Redesigning a small binder for a bacterial DUF3836 domain

Our target was a DUF3836 domain-containing protein from bacteria, and the chain we worked with may be only one domain of it.

Target sequence: MEIITATTIFLASLNVYGECGFAYNAETSEDGIVTAKAVYHKSVCGKYLSPTLKYNYVYDGEQRLAQKEVLKWNCVTEKWDKSHILNYMYDENGYTIEYAVWDSGKQEYADVVAKQTYHESIDGALYIALYRWDDSGNDWVKQNDMVAMNLSGELLTSFEFEL

The site is broad and built mostly from strands. Its middle is rich in aromatic residues, among them the target's Y57, Y88, Y90, Y95, Y99 and Y118, with greasy neighbors such as L65, L86, I97, I128 and L130. Charged residues, including K37, K68, K72 and R132, are scattered through it, and the target's last strand, around L156 to E162, forms one edge.

The binder was a 68-residue miniprotein.

Starting binder: MEVEMKINPEEGLVLLRVKKEEAEEYIKQAIKVFGFPFAPDGEDVPVNISVEPDEDDPDYVNVRLEFI

Computed backbone of the complex, before any changes:
């Protein structure tokens, strides 16, 4: 019997020490669209839930996710603090996710500082790339990428990762 | 090196079928890439992970990553 025990040890080796997992409570519209989530850490023993993240979702006119606002639980003030926002832009072959951080001093979201692109190539491969803004070079700098054979949500027969 | 993968990025679901000895590396890479929309600041990714033996081949495992 090697299955669950070996799996548990393996997960611990990934430094995912919160492998007790996460729970969430979702708010939905009458149309069944998720408009918000509250995310909780499960305690090590599984008996307690601690607030951690809250998401607010905005959709475009085609009911695609357009924006996700993330708030973090501040256990000292017992309030949700604005943390960051993700904006989703779609094109015919994929989409881009842009990341901006809340500036509490200005009470506004700052400029986009990271973005991730998802594009399907002609061969049906999914190309995924992460970029961060480099102020010194005044340009985007690729941080990593991945090429996967995306077959319309089907299992891929190959998996390549390029740095 | 081959892996079977199903991805639903909008739902935050990644399913992998990989060899046992390669699973850790693929899980790490999947979290790094597909976890960005869930932890773009590089902090702990809110992900539930399960690993189960493959029913057909004992050298493989089926991994479910559910990003939240």
């Amino acid at each position: 019997m090697e299955i669950i025990t070996a799996t548990t040890i393996f997960l611990a080796s990934l430094n995912v020490y919160g492998e007790c997992g996460f729970a969430y409570n979702a708010e939905t519209s009458e149309d069944g669209i998720v408009t918000a989530k509250a995310v909780y850490h499960k305690s090590v023993c599984g008996k307690y839930l601690s607030p951690t993240l809250k998401y607010n979702y905005v959709y475009d006119g085609e009911q695609r996710l357009a924006q996700k606002e993330v708030l973090k639980w501040n256990c000292v003030t017992e309030k949700w603090d604005k943390s960051h926002i993700l904006n989703y832009m779609y094109d015919e072959n994929g989409y881009t996710i842009e990341y901006a951080v809340w500036d509490s001093g200005k009470q506004e979201y700052a400029d986009v500082v990271a973005k991730q692109t998802y594009h399907e190539s002609i061969d049906g491969a999914l190309y995924i790339a992460l970029y961060r803004w480099d102020d010194s070079g005044n340009d985007w700098v690729k941080q990593n990428d991945m090429v996967a054979m995306n077959l319309s949500g089907e299992l891929l027969t190959s998996f390549e990762f390029e740095l | 090196m081959e892996v079977e993968m199903k991805i639903n990025p909008e739902e935050g679901l990644v399913l992998l079928r990989v060899k046992k000895e390669e699973a850790e590396e693929y899980i790490k890479q999947a979290i790094k890439v597909f976890g960005f929309p869930f932890a773009p600041d590089g902090e702990d990714v809110p992900v539930n992970i399960s690993v189960e033996p493959d029913e057909d081949d004992p050298d493989y495992v089926n991994v479910r990553l559910e990003f939240i």

In the starting model, the binder's first strand lay near the target's last strand. Its helix placed V33, F34 and F36 against the middle of the site, and the loop after the helix placed P40 near the target's H84, L86 and Y99. Everything that follows, structures and rankings alike, was calculated rather than measured, and only experiments could confirm it. Each round altered the running best and was compared with it.

1. Round 1 was a single substitution on the binder's third strand, P53→A. It ranked about the same, so the starting design remained the running best. P53 had no steady contact with the target; A53 reached the target's I3, and the modelled binder shifted a little. One small greasy contact at the rim was apparently worth little in the prediction.

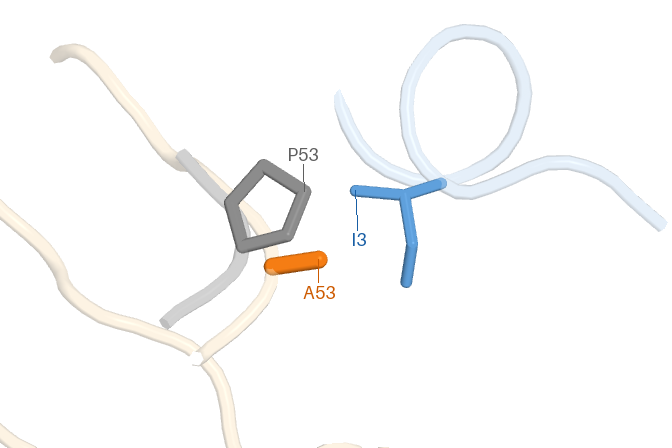
Close-up of P53→A, with the old side chain in gray, the new one in orange and the target's I3 in blue. Only one of the repeated predictions is pictured each time, with dashes for its possible hydrogen bonds; a bond that most other predictions lack is treated as absent in the text.

2. Round 2 changed the first strand, N8→S. This ranked higher and became the running best. N8 had touched nothing steadily, and S8 only grazed the target's Y95. The clearer differences were next door: the binder's I7 now met Y118, and P9 met L65 and Y88. Perhaps the smaller side chain let the strand settle closer, though the contacts alone can't prove it.

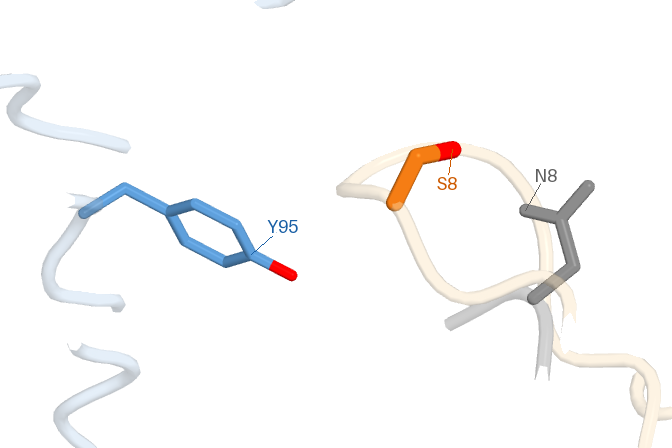
Close-up of N8→S, with the old binder laid onto the new pose and the target's Y95 drawn.

3. Round 3 paired P40→Q, in the loop after the helix, with N48→L on the third strand. The pair ranked far lower, and the running best stood. P40 had rested against the target's H84, L86 and Y99, with its backbone hydrogen-bonded to R132; Q40 only brushed L130 and R132. L48 still touched F22 but lost the hydrogen bond that N48's side chain had made to F22's backbone. Both changes gave something up, so the drop can't be assigned to either.

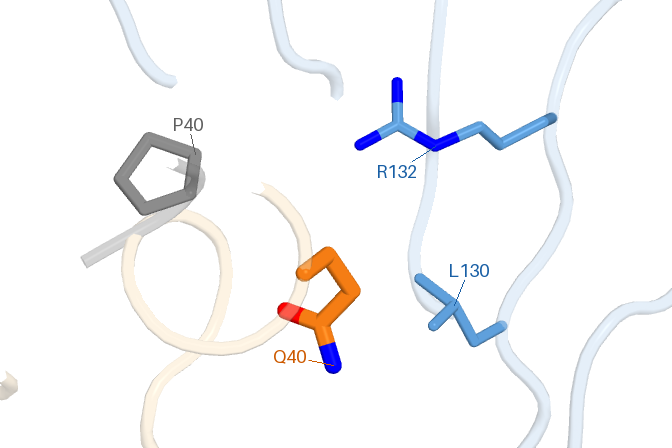
Close-up of P40→Q, with the old binder laid onto the new pose and the target's L130 and R132 drawn.

4. Round 4 returned to the same loop position alone, with P40→W. It also ranked far lower and was dropped. W40 touched the target's Y99, A114 and R132, but the contacts with H84 and L86 were gone, as was the backbone hydrogen bond to R132. Nearby, the binder's D41 lost its salt bridge with K72. Tryptophan is much bulkier than proline, and this spot probably had no room for it without disturbing its neighbors.

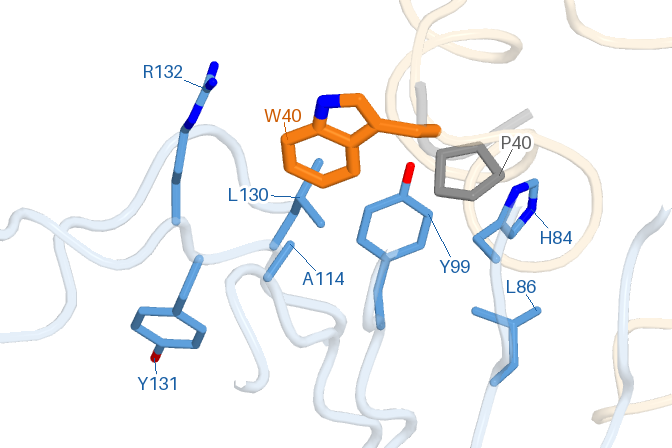
Close-up of P40→W, with the target's H84, L86, Y99, A114, L130, Y131 and R132 drawn.

5. Round 5 made four substitutions: E4→R on the first strand, and E21→S, Y26→I and V33→I on the helix. Together they ranked about the same, and the running best was kept. R4 leaned on the target's L156, where E4 had only grazed it. Residue 21 touched nothing before or after, and I26 still met F161. I33 kept all of V33's contacts, with I128, M146 and the backbone hydrogen bond to Q116. Swapping one greasy side chain for a similar one fits an unchanged result.

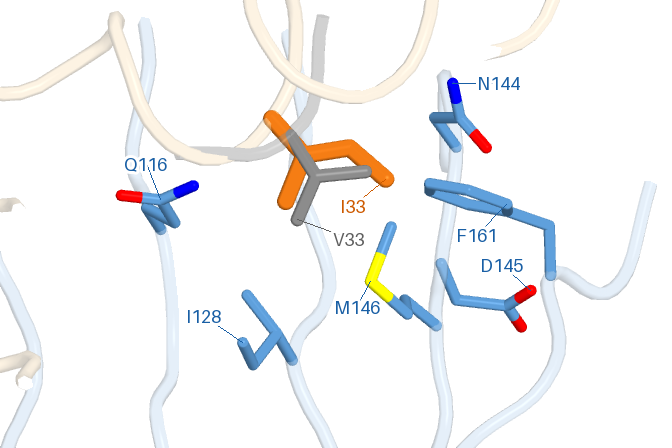
Close-up of V33→I, with the target's Q116, I128, N144, D145, M146 and F161 drawn.

6. Round 6 combined V3→M on the first strand, E24→W and F36→M on the helix, and P40→E in the loop. The set ranked far lower and went no further. The binder sat in a different pose altogether, so single contacts explain little here. M3 moved from the target's F159 to M146 and A148, M36 lost Q116, and E40 formed a salt bridge with R132 in place of proline's greasy contacts. That new charge pairing evidently didn't rescue the combination in the prediction.

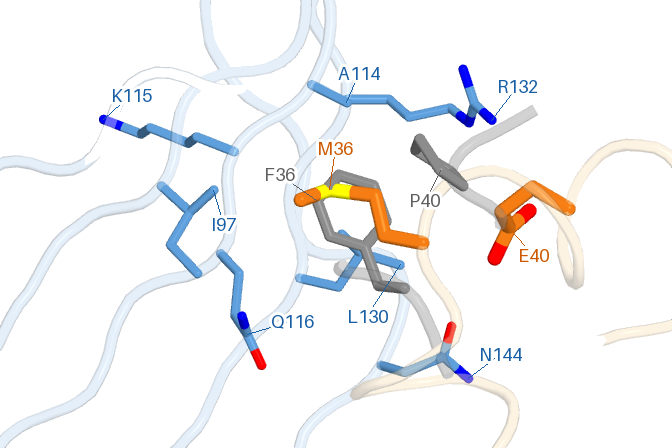
Close-up of F36→M and P40→E, with the target's I97, A114, K115, Q116, L130, R132 and N144 drawn.

7. Round 7 changed two neighboring loop residues, D44→E and V45→S. It ranked lower, leaving the running best in place. Residue 44 had no steady contact in either version, and residue 45 grazed the target's F22 in both. The binder shifted, and its E10 lost touch with L65. The contacts offer no clear reason for the drop.

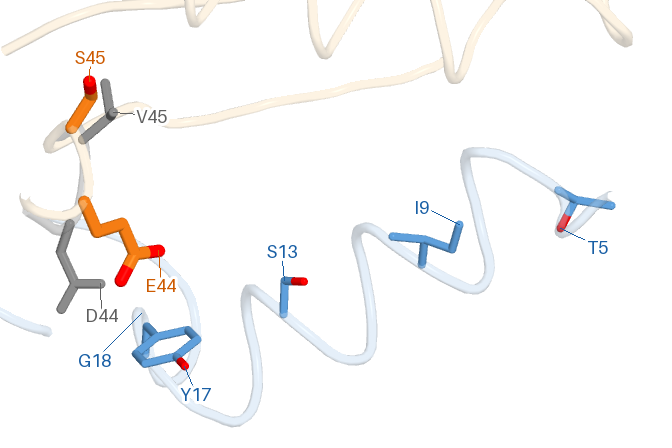
Close-up of D44→E and V45→S, with the target's T5, I9, S13, Y17 and G18 drawn.

8. Round 8 paired E2→N on the first strand with V51→F on the third. The pair ranked lower and was set aside. N2 gained the target's E160, while F51 lost even the light touch V51 had made with L14. Along the first strand, I7 came away from Y118, and P9 from L65 and Y88. Phenylalanine may simply be too large at position 51, but with two edits together that stays a guess.

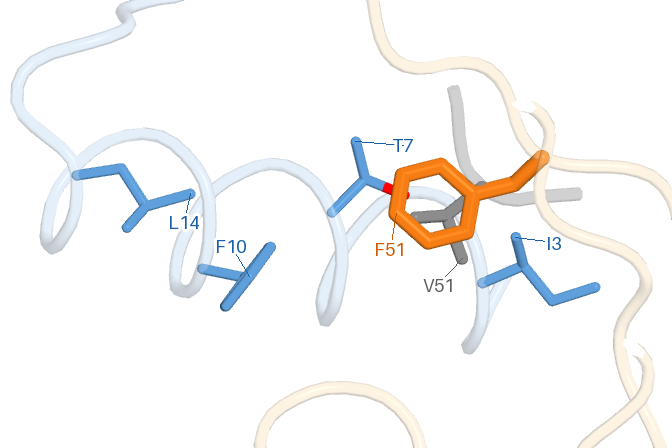
Close-up of V51→F, with the target's I3, T7, F10 and L14 drawn.

9. Round 9 was a lone change in the loop after the first strand, P9→K. It ranked far lower, and P9 was retained. The proline had sat among the target's L65, Y88, Y90 and Y95; the lysine held on to Y95 only. I7 and E10, on either side, also lost their contacts with Y118 and L65. A likely reason is that a charged, flexible side chain suits this greasy, aromatic pocket poorly.

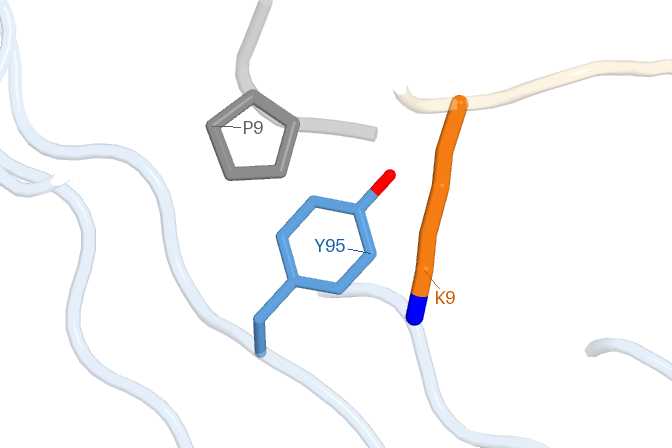
Close-up of P9→K, with the old binder laid onto the new pose and the target's Y95 drawn.

10. Round 10 joined F36→Y at the end of the helix with P40→G in the loop. The two together ranked far lower, and neither was kept. F36 had touched the target's Y99, A114, Q116 and L130, whereas Y36 only skimmed I97. G40, with no side chain to offer, was left with a faint touch on H84. The salt bridge from D41 to K72 went too. Much greasy contact was lost at both positions, so the blame can't be divided.

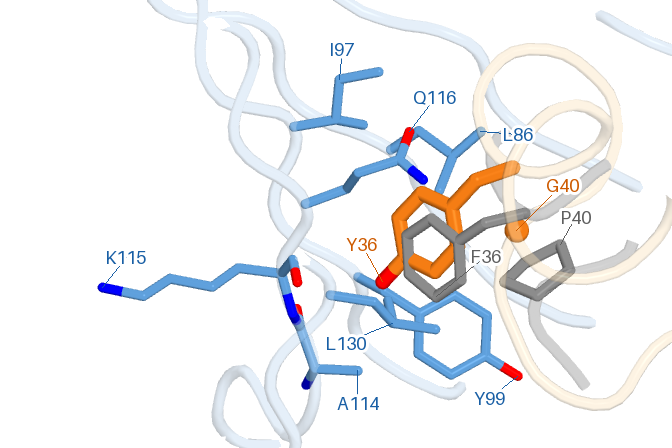
Close-up of F36→Y and P40→G, with the target's L86, I97, Y99, A114, K115, Q116 and L130 drawn.

11. Round 11 changed the binder's last residue, I68→E. It ranked far lower, and the isoleucine stayed. I68 had nestled against the target's Y24 and V39, with a backbone hydrogen bond to Y55. E68 traded all that for a salt bridge with K37, and the binder shifted, loosening I7, P9 and P40. The charge pairing probably didn't repay the lost greasy contact.

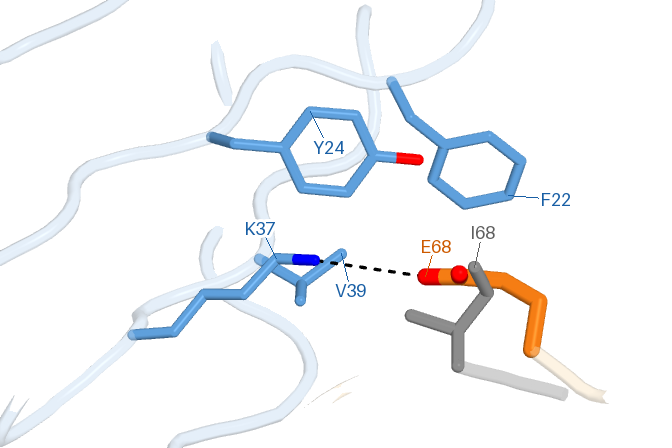
Close-up of I68→E, with the target's F22, Y24, K37 and V39 drawn.

12. Round 12 spread four substitutions across the binder: P9→N, Q29→I, P46→E and I49→V. The group ranked far lower and was not carried forward. N9 kept only the target's Y88, I29 lost F161 and L163, and E46 swapped F22 and L53 for a hydrogen bond to H41. V49 merely grazed L11. Polar side chains had replaced proline at two greasy contact points, which may have hurt, though the round can't separate the four.

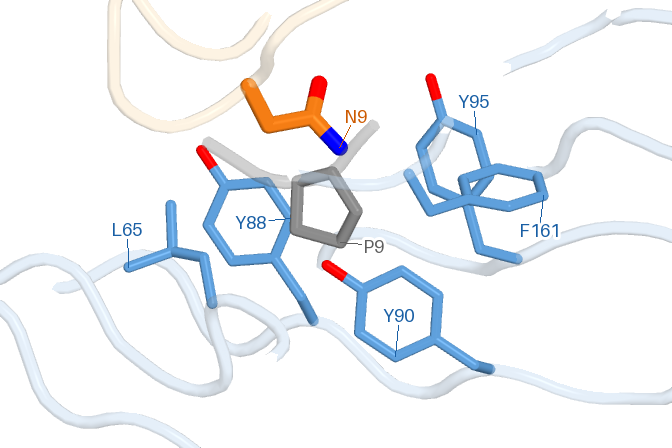
Close-up of P9→N, with the target's L65, Y88, Y90, Y95 and F161 drawn.

13. Round 13 made V3→Q, E10→W, A30→M and P37→I. As a set they ranked far lower, so the running best was unchanged. Q3 moved from the target's F159 to L163, W10 reached Y95 and T157 but left L65, and M30 found M146. I37 kept I97 but lost the backbone hydrogen bond to K68. M5, I7 and P9 lost contacts as well. Large new side chains may have pushed the first strand out of place.

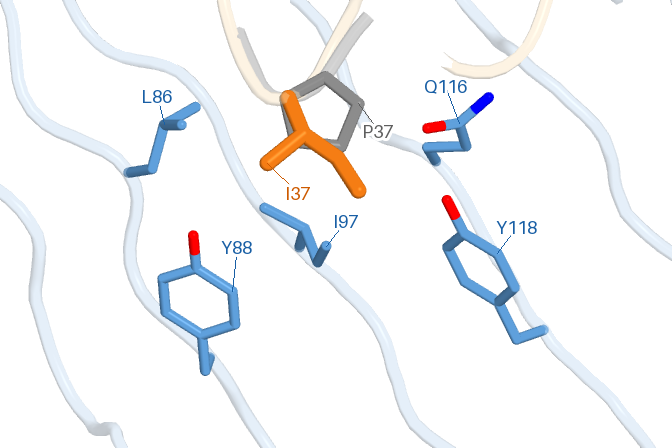
Close-up of P37→I, with the target's L86, Y88, I97, Q116 and Y118 drawn.

14. Round 14 brought E4→R, K32→S, F38→Y and V51→I. The four together ranked higher and became the running best. S32 made a hydrogen bond to the target's N144, where K32 had only rested against it. R4 touched nothing steadily, Y38 grazed Y55 and K68 just as F38 had, and I51 brushed T7. The new hydrogen bond is the clearest gain, but nothing isolates it as the cause.

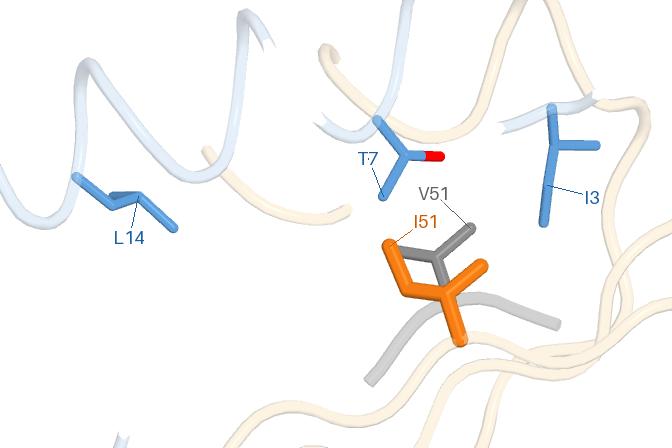
Close-up of V51→I, with the target's I3, T7 and L14 drawn.

15. Round 15 reversed one of those changes, R4→E, and added L15→D on the second strand. It ranked lower, so R4 and L15 remained. Neither position touched the target before or after. The binder shifted, however, and P9 lost L65, Y88 and Y90. Putting a charge in place of a greasy leucine may have disturbed the binder itself, but the contacts can't settle that.

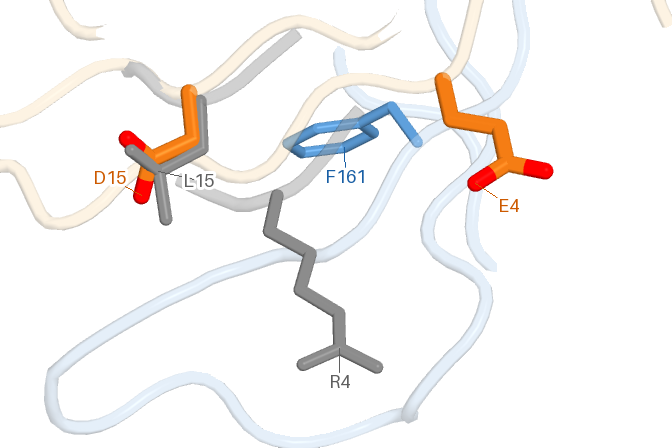
Close-up of R4→E and L15→D, with the old binder laid onto the new pose and the target's F161 drawn.

16. Round 16 paired E10→L, in the loop after the first strand, with G12→I on the second strand. The pair ranked higher and was carried forward. L10 kept the target's L65 and added Y57, while I12 grazed Y118. At the start of the chain, M1 and E2 gained contacts around L155 and L156. A greasy side chain fits these greasy and aromatic neighbors better than a charged one, though the two edits were never separated.

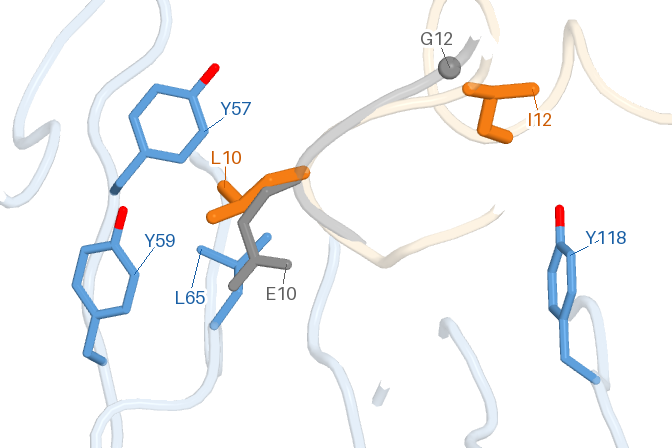
Close-up of E10→L and G12→I, with the target's Y57, Y59, L65 and Y118 drawn.

That design was the overall best, ranked far higher than the start in the predictions. It carried E4→R, N8→S, E10→L, G12→I, K32→S, F38→Y and V51→I.

Best binder: MEVRMKISPLEILVLLRVKKEEAEEYIKQAISVFGFPYAPDGEDVPVNISIEPDEDDPDYVNVRLEFI

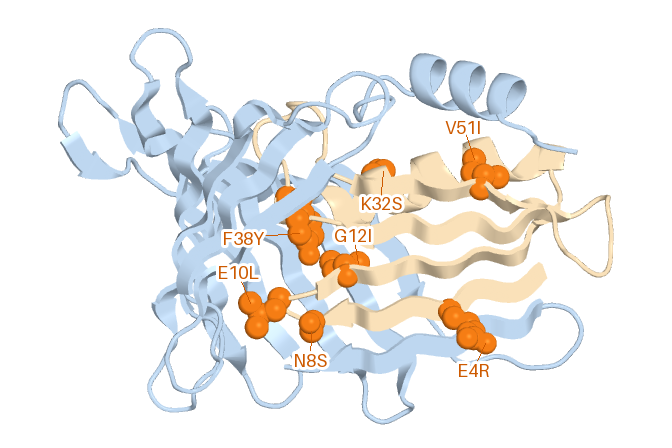
The whole complex, with the target in pale blue, the binder in pale orange and the side chains that differ from the start as orange spheres.

So what does this target want from a binder? The predictions favor compact, greasy side chains against its aromatic middle. The firmest lessons come from single substitutions: keep proline at 9 and 40 and isoleucine at 68, since lysine, tryptophan and glutamate there each ranked far lower. Other replacements at 9 and 40 also fell far, but always in company. Serine at 8 was favored on its own.

Elsewhere the evidence is mixed with other edits. Phenylalanine at 36 looks worth keeping, as do proline at 46 and asparagine at 48, whose side chain holds F22's backbone. Leucine at 10 and serine at 32 arrived in rounds that ranked higher. At 33, valine and isoleucine seem interchangeable. D41's salt bridge with K72 was never tested directly, but it disappeared in two rounds that ranked far lower.

What to avoid, on these predictions, is trading greasy contact for charge: new salt bridges at 40 and 68 did not make up for what was lost. Bulk needs care too, because tryptophan at 40 failed to keep proline's contacts. And watch the first strand, since its contacts often slipped when the binder shifted, even after edits made far away.